A single target tyrosine lay against much of the CDR2 of the starting nanobody (VHH), at one side of a largely helical site on a tetratricopeptide repeat protein from Cyanophyceae. All structures and binding outcomes described here were computed rather than measured, and experiments might show otherwise.

Target sequence: MSQQLPSITLQTSTAQMALSLLESGNYHQALQVFQQVADRDRTLDDSVNQAVCLLHLDQPEAALEICNQTLELSAAHPQAWLFKGVALYRLGQYDEAYACYAQAAAIADQQTPHPTQRPWARCWQALKTVTKRFSA

Starting nanobody: QVKLQQSGGGLVQPGGSLRLSCAASESVIESNIVGWYRQAPGNQRELVATIIPDGSTYYADSVKGRFTISRDNAKNTVYLQMNNLEPGDTAVYYCNLIDIRFLSNPKFYWGQGTQVTVSS

In silico complex, binder last:
């Protein structure tokens, strides 16, 4: 009976390796690894993380292009809107940048509804105002 | 984790003024994208004003010249000064912080909301 090798090799995907490099601040290496992620394995988050690497490396034009491509596939990606805005601001397109920041915030709110969000009628009953409620 | 505590708001007559405050639980206001949004009944939440780390500001066309966003970084607080208020300004106002201190892990935070009512 042959002895089985004792080790389990943990295989980190290319994208997971790139993300680990990004999180440790190795932006140039992370970018190189993100560029090697196969298209079939590439998520929208992988593309956005590549854009983050590019922003850290002062390549806002390339970051903008990736964010636009990501948004063509899914307009409901709040981080893609955010980093499109960052790229646009660095390129001097300020009004568009502010619109992107607002879009990112709005989409993030829609995807993770605030737990204390209240119907309008209930909101005015609960609000801290200087005026008294209708039912004193 | 960042917590945003709003204050201010209330009932005011047309032409009146209010100042909204949004205090952060951490020293985060200066380094991040901070804005005010509003939502009237039956409408989507809309951007009112934004301030970013370099101090640049943006205002929606409907509030330009009447509203001013400002910050006090020592107090970790963002303000919205609202002058010459109109009935169309009636809404729940929310502050928002987009945490960009770490671009690899941005986070979005909302205040609890405060009602502003402009009526005669």
């Amino acid at each position: 009976m042959s002895q089985q090798l004792p080790s389990i090799t943990l295989q980190t995907s290319t994208a997971q390796m790139a993300l680990s490099l990004l999180e440790s601040g190795n932006y140039h290496q992370a970018l190189q690894v993100f560029q090697q992620v196969a298209d079939r394995d590439r998520t929208l988050d992988d593309s956005v993380n590549q854009a983050v690497c590019l922003l850290h490396l002062d390549q806002p034009e390339a970051a903008l292009e990736i964010c636009n491509q990501t948004l063509e596939l899914s307009a409901a990606h709040p981080q893609a809107w955010l980093f499109k805005g960052v790229a646009l601001y660095r390129l001097g397109q300020y009004d568009e940048a502010y619109a992107c920041y607002a879009q990112a915030a709005a989409i993030a709110d829609q995807q993770t509804p605030h737990p204390t969000q209240r119907p309008w009628a209930r909101c005015w009953q609960a609000l801290k105002t200087v005026t008294k409620r209708f039912s004193a | 984790q960042v917590k945003l505590q709003q204050s201010g708001g209330g009932l005011v007559q047309p032409g009146g003024s209010l100042r909204l405050s949004c205090a952060a639980s951490e020293s985060v206001i200066e380094s991040n994208i901070v804005g005010w949004y509003r939502q009237a009944p039956g409408n989507q939440r809309e951007l009112v004003a934004t301030i970013i780390p370099d101090g640049s500001t943006y205002y929606a066309d409907s509030v330009k010249g009447r509203f001013t966003i400002s910050r006090d970084n020592a107090k970790n607080t963002v303000y919205l000064q609202m002058n010459n208020l109109e009935p169309g300004d009636t809404a729940v106002y929310y502050c928002n912080l987009i945490d960009i201190r770490f671009l690899s892990n941005p986070k979005f935070y909302w205040g609890q909301g405060t009602q502003v009512t402009v009526s005669s």

Residues were numbered sequentially along each chain, not by an antibody scheme. The tyrosine, target Y98, met binder T50, I52 and Y58, while CDR3 covered target L82 and F83. Each variant was made from, and compared with, the best design at that point, termed the parent sequence.

## Variant 1: positions 98 and 104

Mutation of I to P at position 98 and S to T at position 104 sent predicted affinity sharply down. In the parent sequence, binder I98 rested on target L82 and Y101, and binder S104 on target L22. The variant could not be placed reliably. Proline may have distorted the CDR3 backbone, but neither mutation was isolated, and both were discarded.

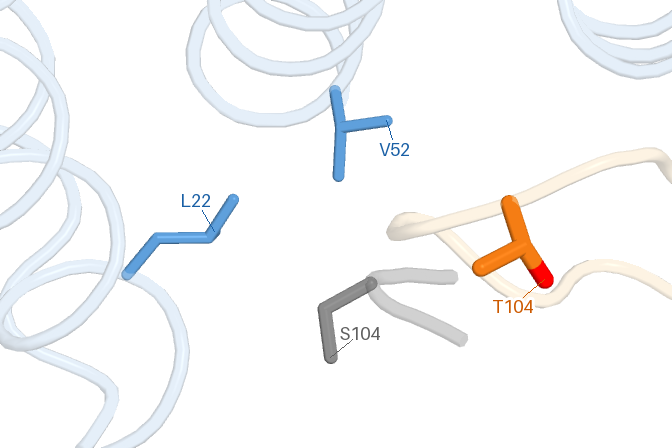
S to T at position 104 is overlaid on the parent pose, with the old side chain gray, the new one orange and target L22 and V52 blue. These views use one predicted model apiece and draw its polar contacts as dashes; a bond that most other predictions lack is treated as absent in the text.

## Variant 2: positions 58 and 104

The predicted effect of Y to R at position 58 and S to N at position 104 was roughly neutral. In a shifted pose, binder R58 still lay against target Y98 and formed a salt bridge with target D95. Binder N104 exchanged the contact with target L22 for a hydrogen bond to target H56. These polar contacts brought no net gain, and the parent sequence was retained.

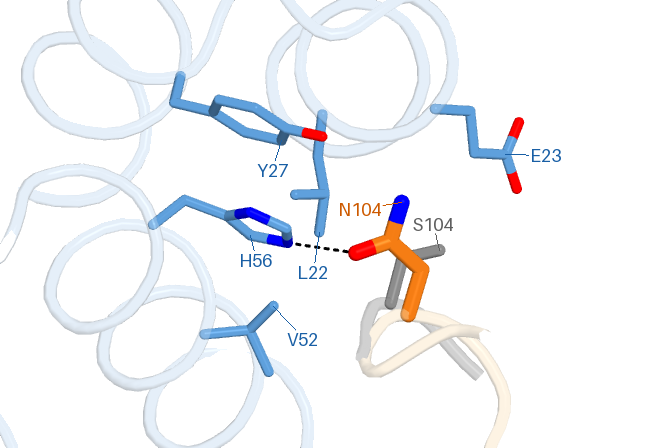
S to N at position 104 is shown with target L22, E23 and H56.

## Variant 3: positions 98 and 100

The substitutions I to Y at position 98 and I to F at position 100 greatly reduced predicted affinity. Both isoleucines had touched target L82, and the variant had no dependable pose. Two aromatic rings may have been too bulky for this surface. Neither was kept.

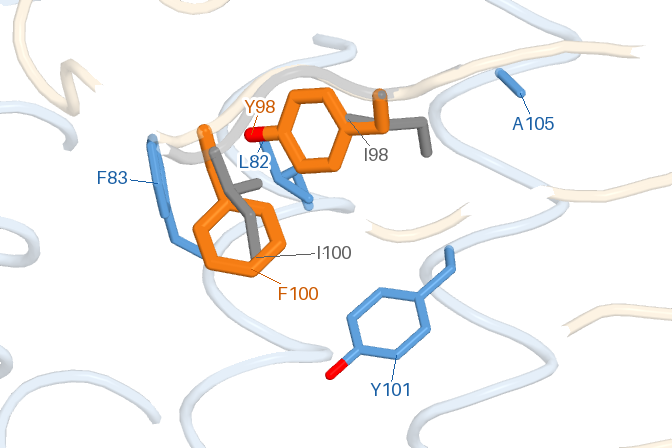
I to Y at position 98 and I to F at position 100 are overlaid on the parent pose near target L82, F83 and Y101.

## Variant 4: positions 56 and 100

The variant with S to G at position 56 and I to M at position 100 looked like a better binder in the predictions. Binder G56 gave up the hydrogen bond to target Y89 and only grazed target Y98. Binder M100 reached target F83 as well as L82, plausibly because methionine is longer and more flexible. The pose shifted, and binder S104 left target L22 to touch L19 and hydrogen-bond to E23. Binder I52 and L103 lost target Y98 and F83, respectively. Both mutations entered the parent sequence, their separate contributions unresolved.

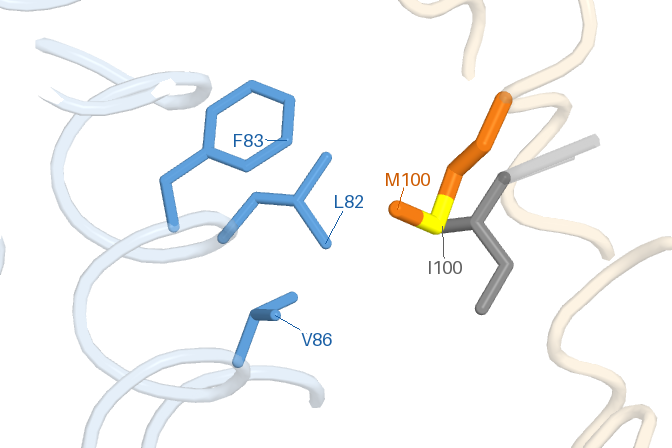
I to M at position 100 is shown with target L82, F83 and V86.

## Variant 5: positions 100 and 108

With M to L at position 100 and F to Y at position 108, predicted affinity went down. Binder L100 kept target L82 but lost F83, while binder Y108 kept target A104, A105 and A108 but lost P78. The pose moved, and new packing by binder I52 and D54 apparently did not compensate. The pair was not carried forward.

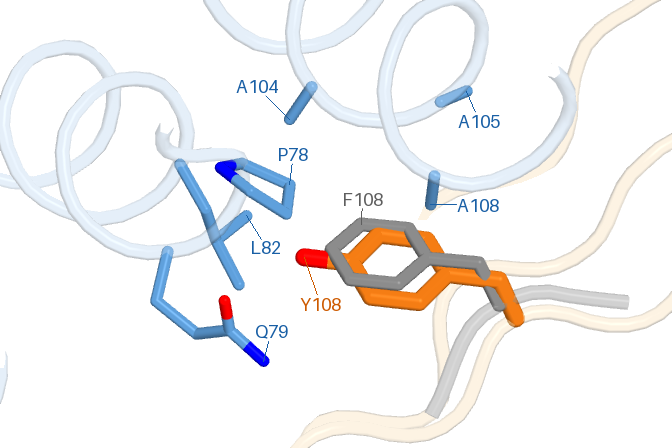
F to Y at position 108 is shown with target P78, A104, A105 and A108.

## Variant 6: positions 58 and 96

The computed effect of Y to N at position 58 and N to W at position 96 was a large reduction in binding. Binder N58 still met target Y98, though without an aromatic face. Binder W96 pressed against target A102 and A105, where asparagine had only brushed A105. However, the pose shifted, and binder Y37, T50 and I98 lost target A102, Y98 and Y101, respectively. The tryptophan may have displaced its neighbours. The parent sequence stood.

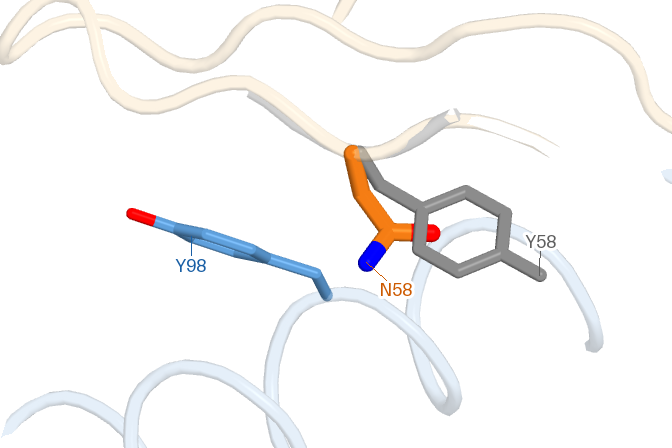
Y to N at position 58 is shown beside target Y98, with the old binder overlaid on the new pose.

## Variant 7: positions 58 and 104

The substitutions Y to L at position 58 and S to F at position 104 strongly reduced modelled affinity. Binder L58 remained on target Y98. Binder F104 touched target L19, L22 and E23, but the hydrogen bond to E23 was gone. Either losing the ring at position 58 or covering a carboxylate with a nonpolar group could have been costly. Both mutations were dropped.

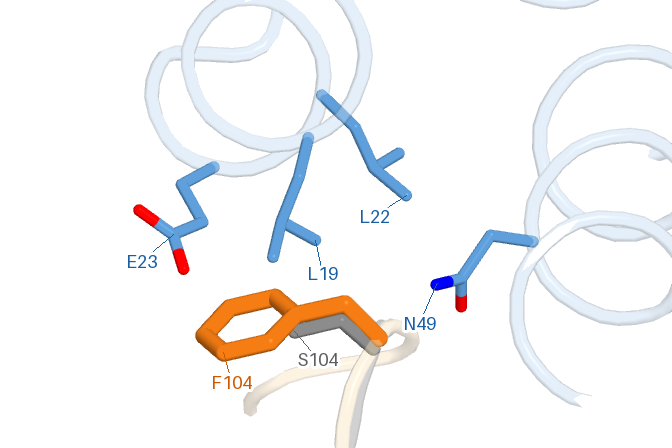
S to F at position 104 is shown with target L19, L22 and E23.

## Variant 8: positions 58 and 108

The variant with Y to N at position 58 and F to L at position 108 was predicted to bind far worse. Binder Y58 had covered target Y98, and binder F108 had spanned target P78, A104, A105 and A108. No reliable pose emerged, so loss of broad aromatic packing was only a possible explanation. The parent sequence was unchanged.

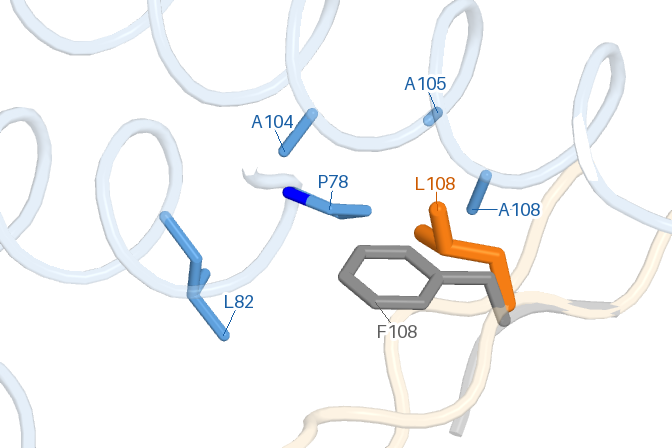
F to L at position 108 is overlaid on the parent pose near target P78, A104, A105 and A108.

## Variant 9: positions 30 and 100

Mutation of E to R at position 30 and M to L at position 100 brought predicted affinity down. Binder position 30 made no stable target contact with either side chain. Binder L100 again lost target F83, although binder L103 picked it up. The recurrence suggested that leucine was too short at position 100, but an effect of the charge reversal could not be excluded. The variant was set aside.

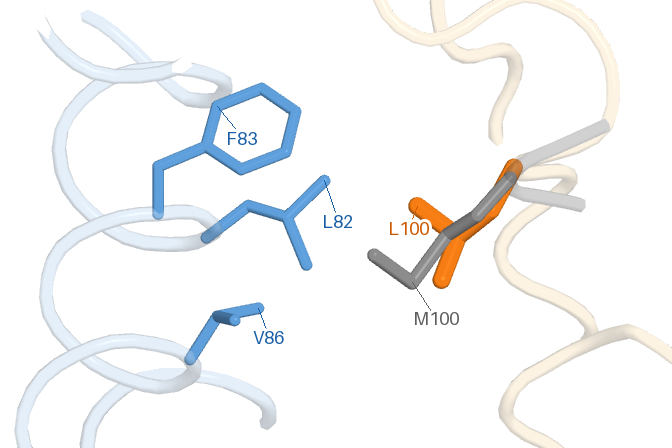
M to L at position 100 is shown with target L82, F83 and V86.

## Variant 10: positions 33 and 106

The predicted effect of I to M at position 33 and P to V at position 106 was weaker binding. Binder M33 touched target L82 in addition to Y101, whereas binder V106 kept target L82 and F83 but lost Q79. Binder I98, M100 and S104 also lost contacts, perhaps because proline had held CDR3 in shape or because methionine crowded the loop. Neither mutation was adopted.

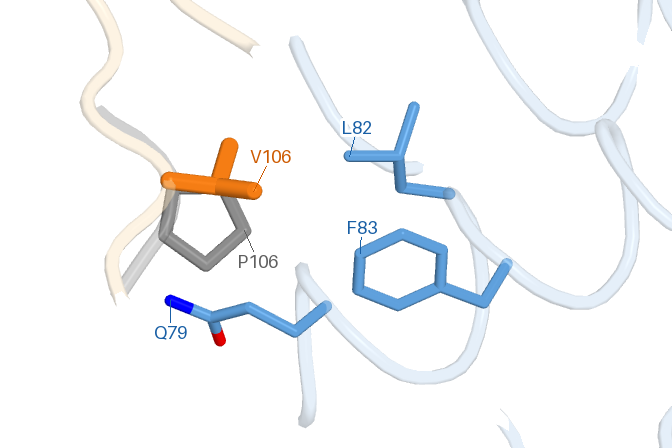
P to V at position 106 is shown with target Q79, L82 and F83.

## Variant 11: positions 58 and 104

The substitutions Y to V at position 58 and S to M at position 104 greatly lowered predicted affinity. They replaced the ring lying on target Y98 and the serine hydrogen-bonded to target E23. Without a trustworthy pose, the contacts could not show which mattered. The parent sequence was kept.

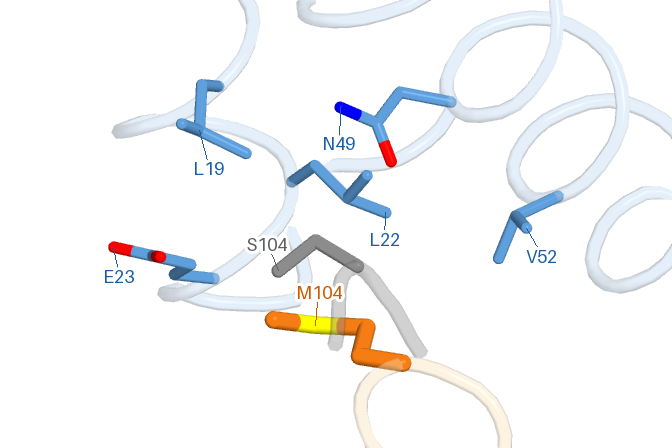
S to M at position 104 is shown with target L19, L22 and E23.

## Variant 12: positions 103 and 104

The variant with L to I at position 103 and S to R at position 104 looked like a worse binder when modelled. Binder position 103 moved from target V52 and H56 to L22. Binder R104 lay along target L19 and L22 and formed a salt bridge with E23, but binder M100 lost target F83. The charge pair seemingly did not offset the disturbed packing, and the variant was not taken further.

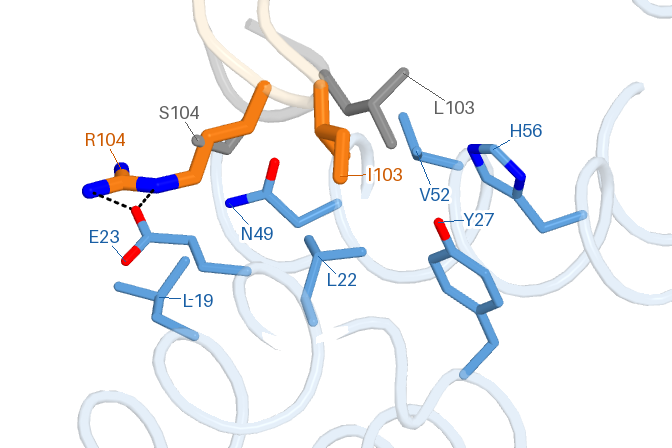
L to I at position 103 and S to R at position 104 are shown with target L22, E23, V52 and H56.

## Variant 13: positions 50 and 108

With T to S at position 50 and F to Y at position 108, predicted affinity went up. Binder S50 stayed on target Y98, which also gained packing from binder I52 and a backbone hydrogen bond from binder G56. Removing a methyl group may have let CDR2 settle around the ring. Binder Y108 kept the contacts of phenylalanine, including target P78, which it had lost in variant 5. Neither mutation could be credited alone, and both joined the parent sequence.

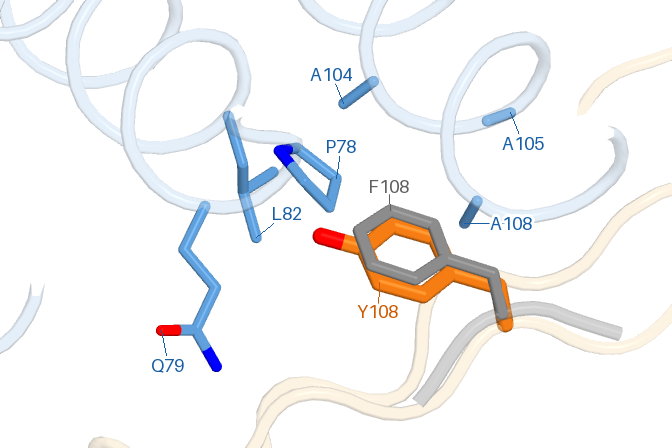
F to Y at position 108 is shown among target P78, L82, A104, A105 and A108.

## Variant 14: positions 52 and 103

The computed effect of I to T at position 52 and L to W at position 103 was an improvement in binding. Binder T52 preserved the packing against target Y89 and Y98 and added hydrogen bonds to both. Binder L103 had touched target Y27 in this parent sequence, whereas W103 spread across target V52, L55, H56 and F83. A hydroxyl beside the tyrosines and a broad ring on a mostly nonpolar patch were both plausible contributors. The pair was carried forward.

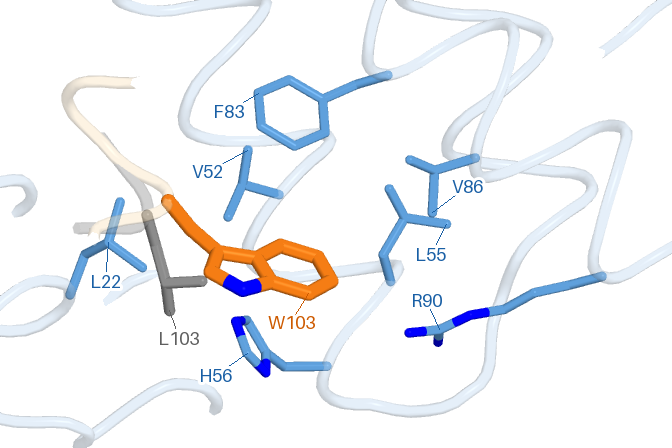
L to W at position 103 is shown with target V52, L55, H56 and F83.

## Variant 15: positions 50 and 103

The substitutions S to Y at position 50 and W to Y at position 103 sharply reduced predicted affinity. Binder Y50 reached target Y101 and A102 as well as Y98, but target Y98 lost its hydrogen bonds to binder T52 and G56 and its contact with binder L47, suggesting crowding. The smaller ring of binder Y103 no longer reached target L55. Both mutations were rejected.

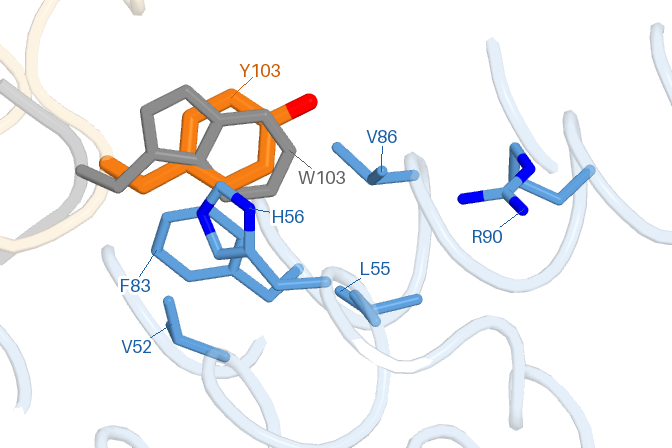
W to Y at position 103 is shown with target V52, L55, H56 and F83.

## Final design and preferences of the site

Variant 14 was the best design overall, with a confidently modelled interface and far better predicted binding than the starting nanobody. It had acquired S50, T52, G56, M100, W103 and Y108.

Final sequence: QVKLQQSGGGLVQPGGSLRLSCAASESVIESNIVGWYRQAPGNQRELVASITPDGGTYYADSVKGRFTISRDNAKNTVYLQMNNLEPGDTAVYYCNLIDMRFWSNPKYYWGQGTQVTVSS

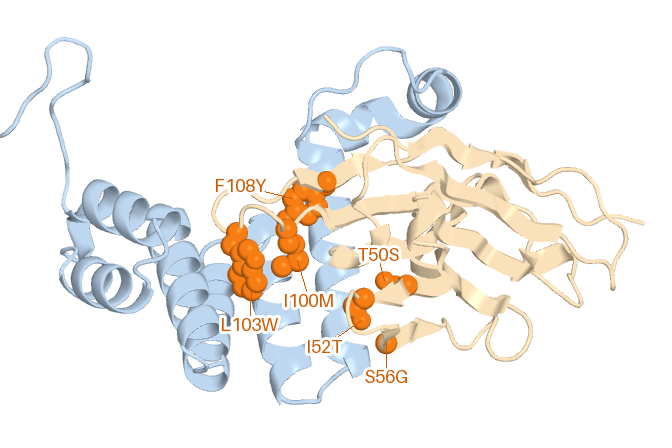
The final complex is shown with the target pale blue, the binder pale orange and side chains differing from the start as orange spheres.

Because mutations came in pairs, preferences at single positions remained inferences. Around target Y89 and Y98, the predictions favored small residues at binder positions 50 and 56, a hydrogen-bonding threonine at 52 and a large side chain at 58, where tyrosine was retained and arginine appeared tolerable. In CDR3 they favored a long, flexible methionine at 100 against target L82 and F83, tryptophan at 103 over target V52, L55 and H56, and a small polar residue at 104 near target E23. Binder I98 and P106 also covered target L82, and an aromatic ring at binder position 108 lay over the target alanines. Framework Y37, L47 and W110, and the salt bridge from binder R45 to target D109, contributed contacts but were never varied.

The predictions disfavored variants carrying smaller side chains at binder position 58, bulky rings at 50 or 96, proline or tyrosine at 98, leucine or phenylalanine at 100, large residues at 104 or valine at 106. Above all, they favored close packing on target L82 and F83 together with intact hydrogen bonds around target Y98.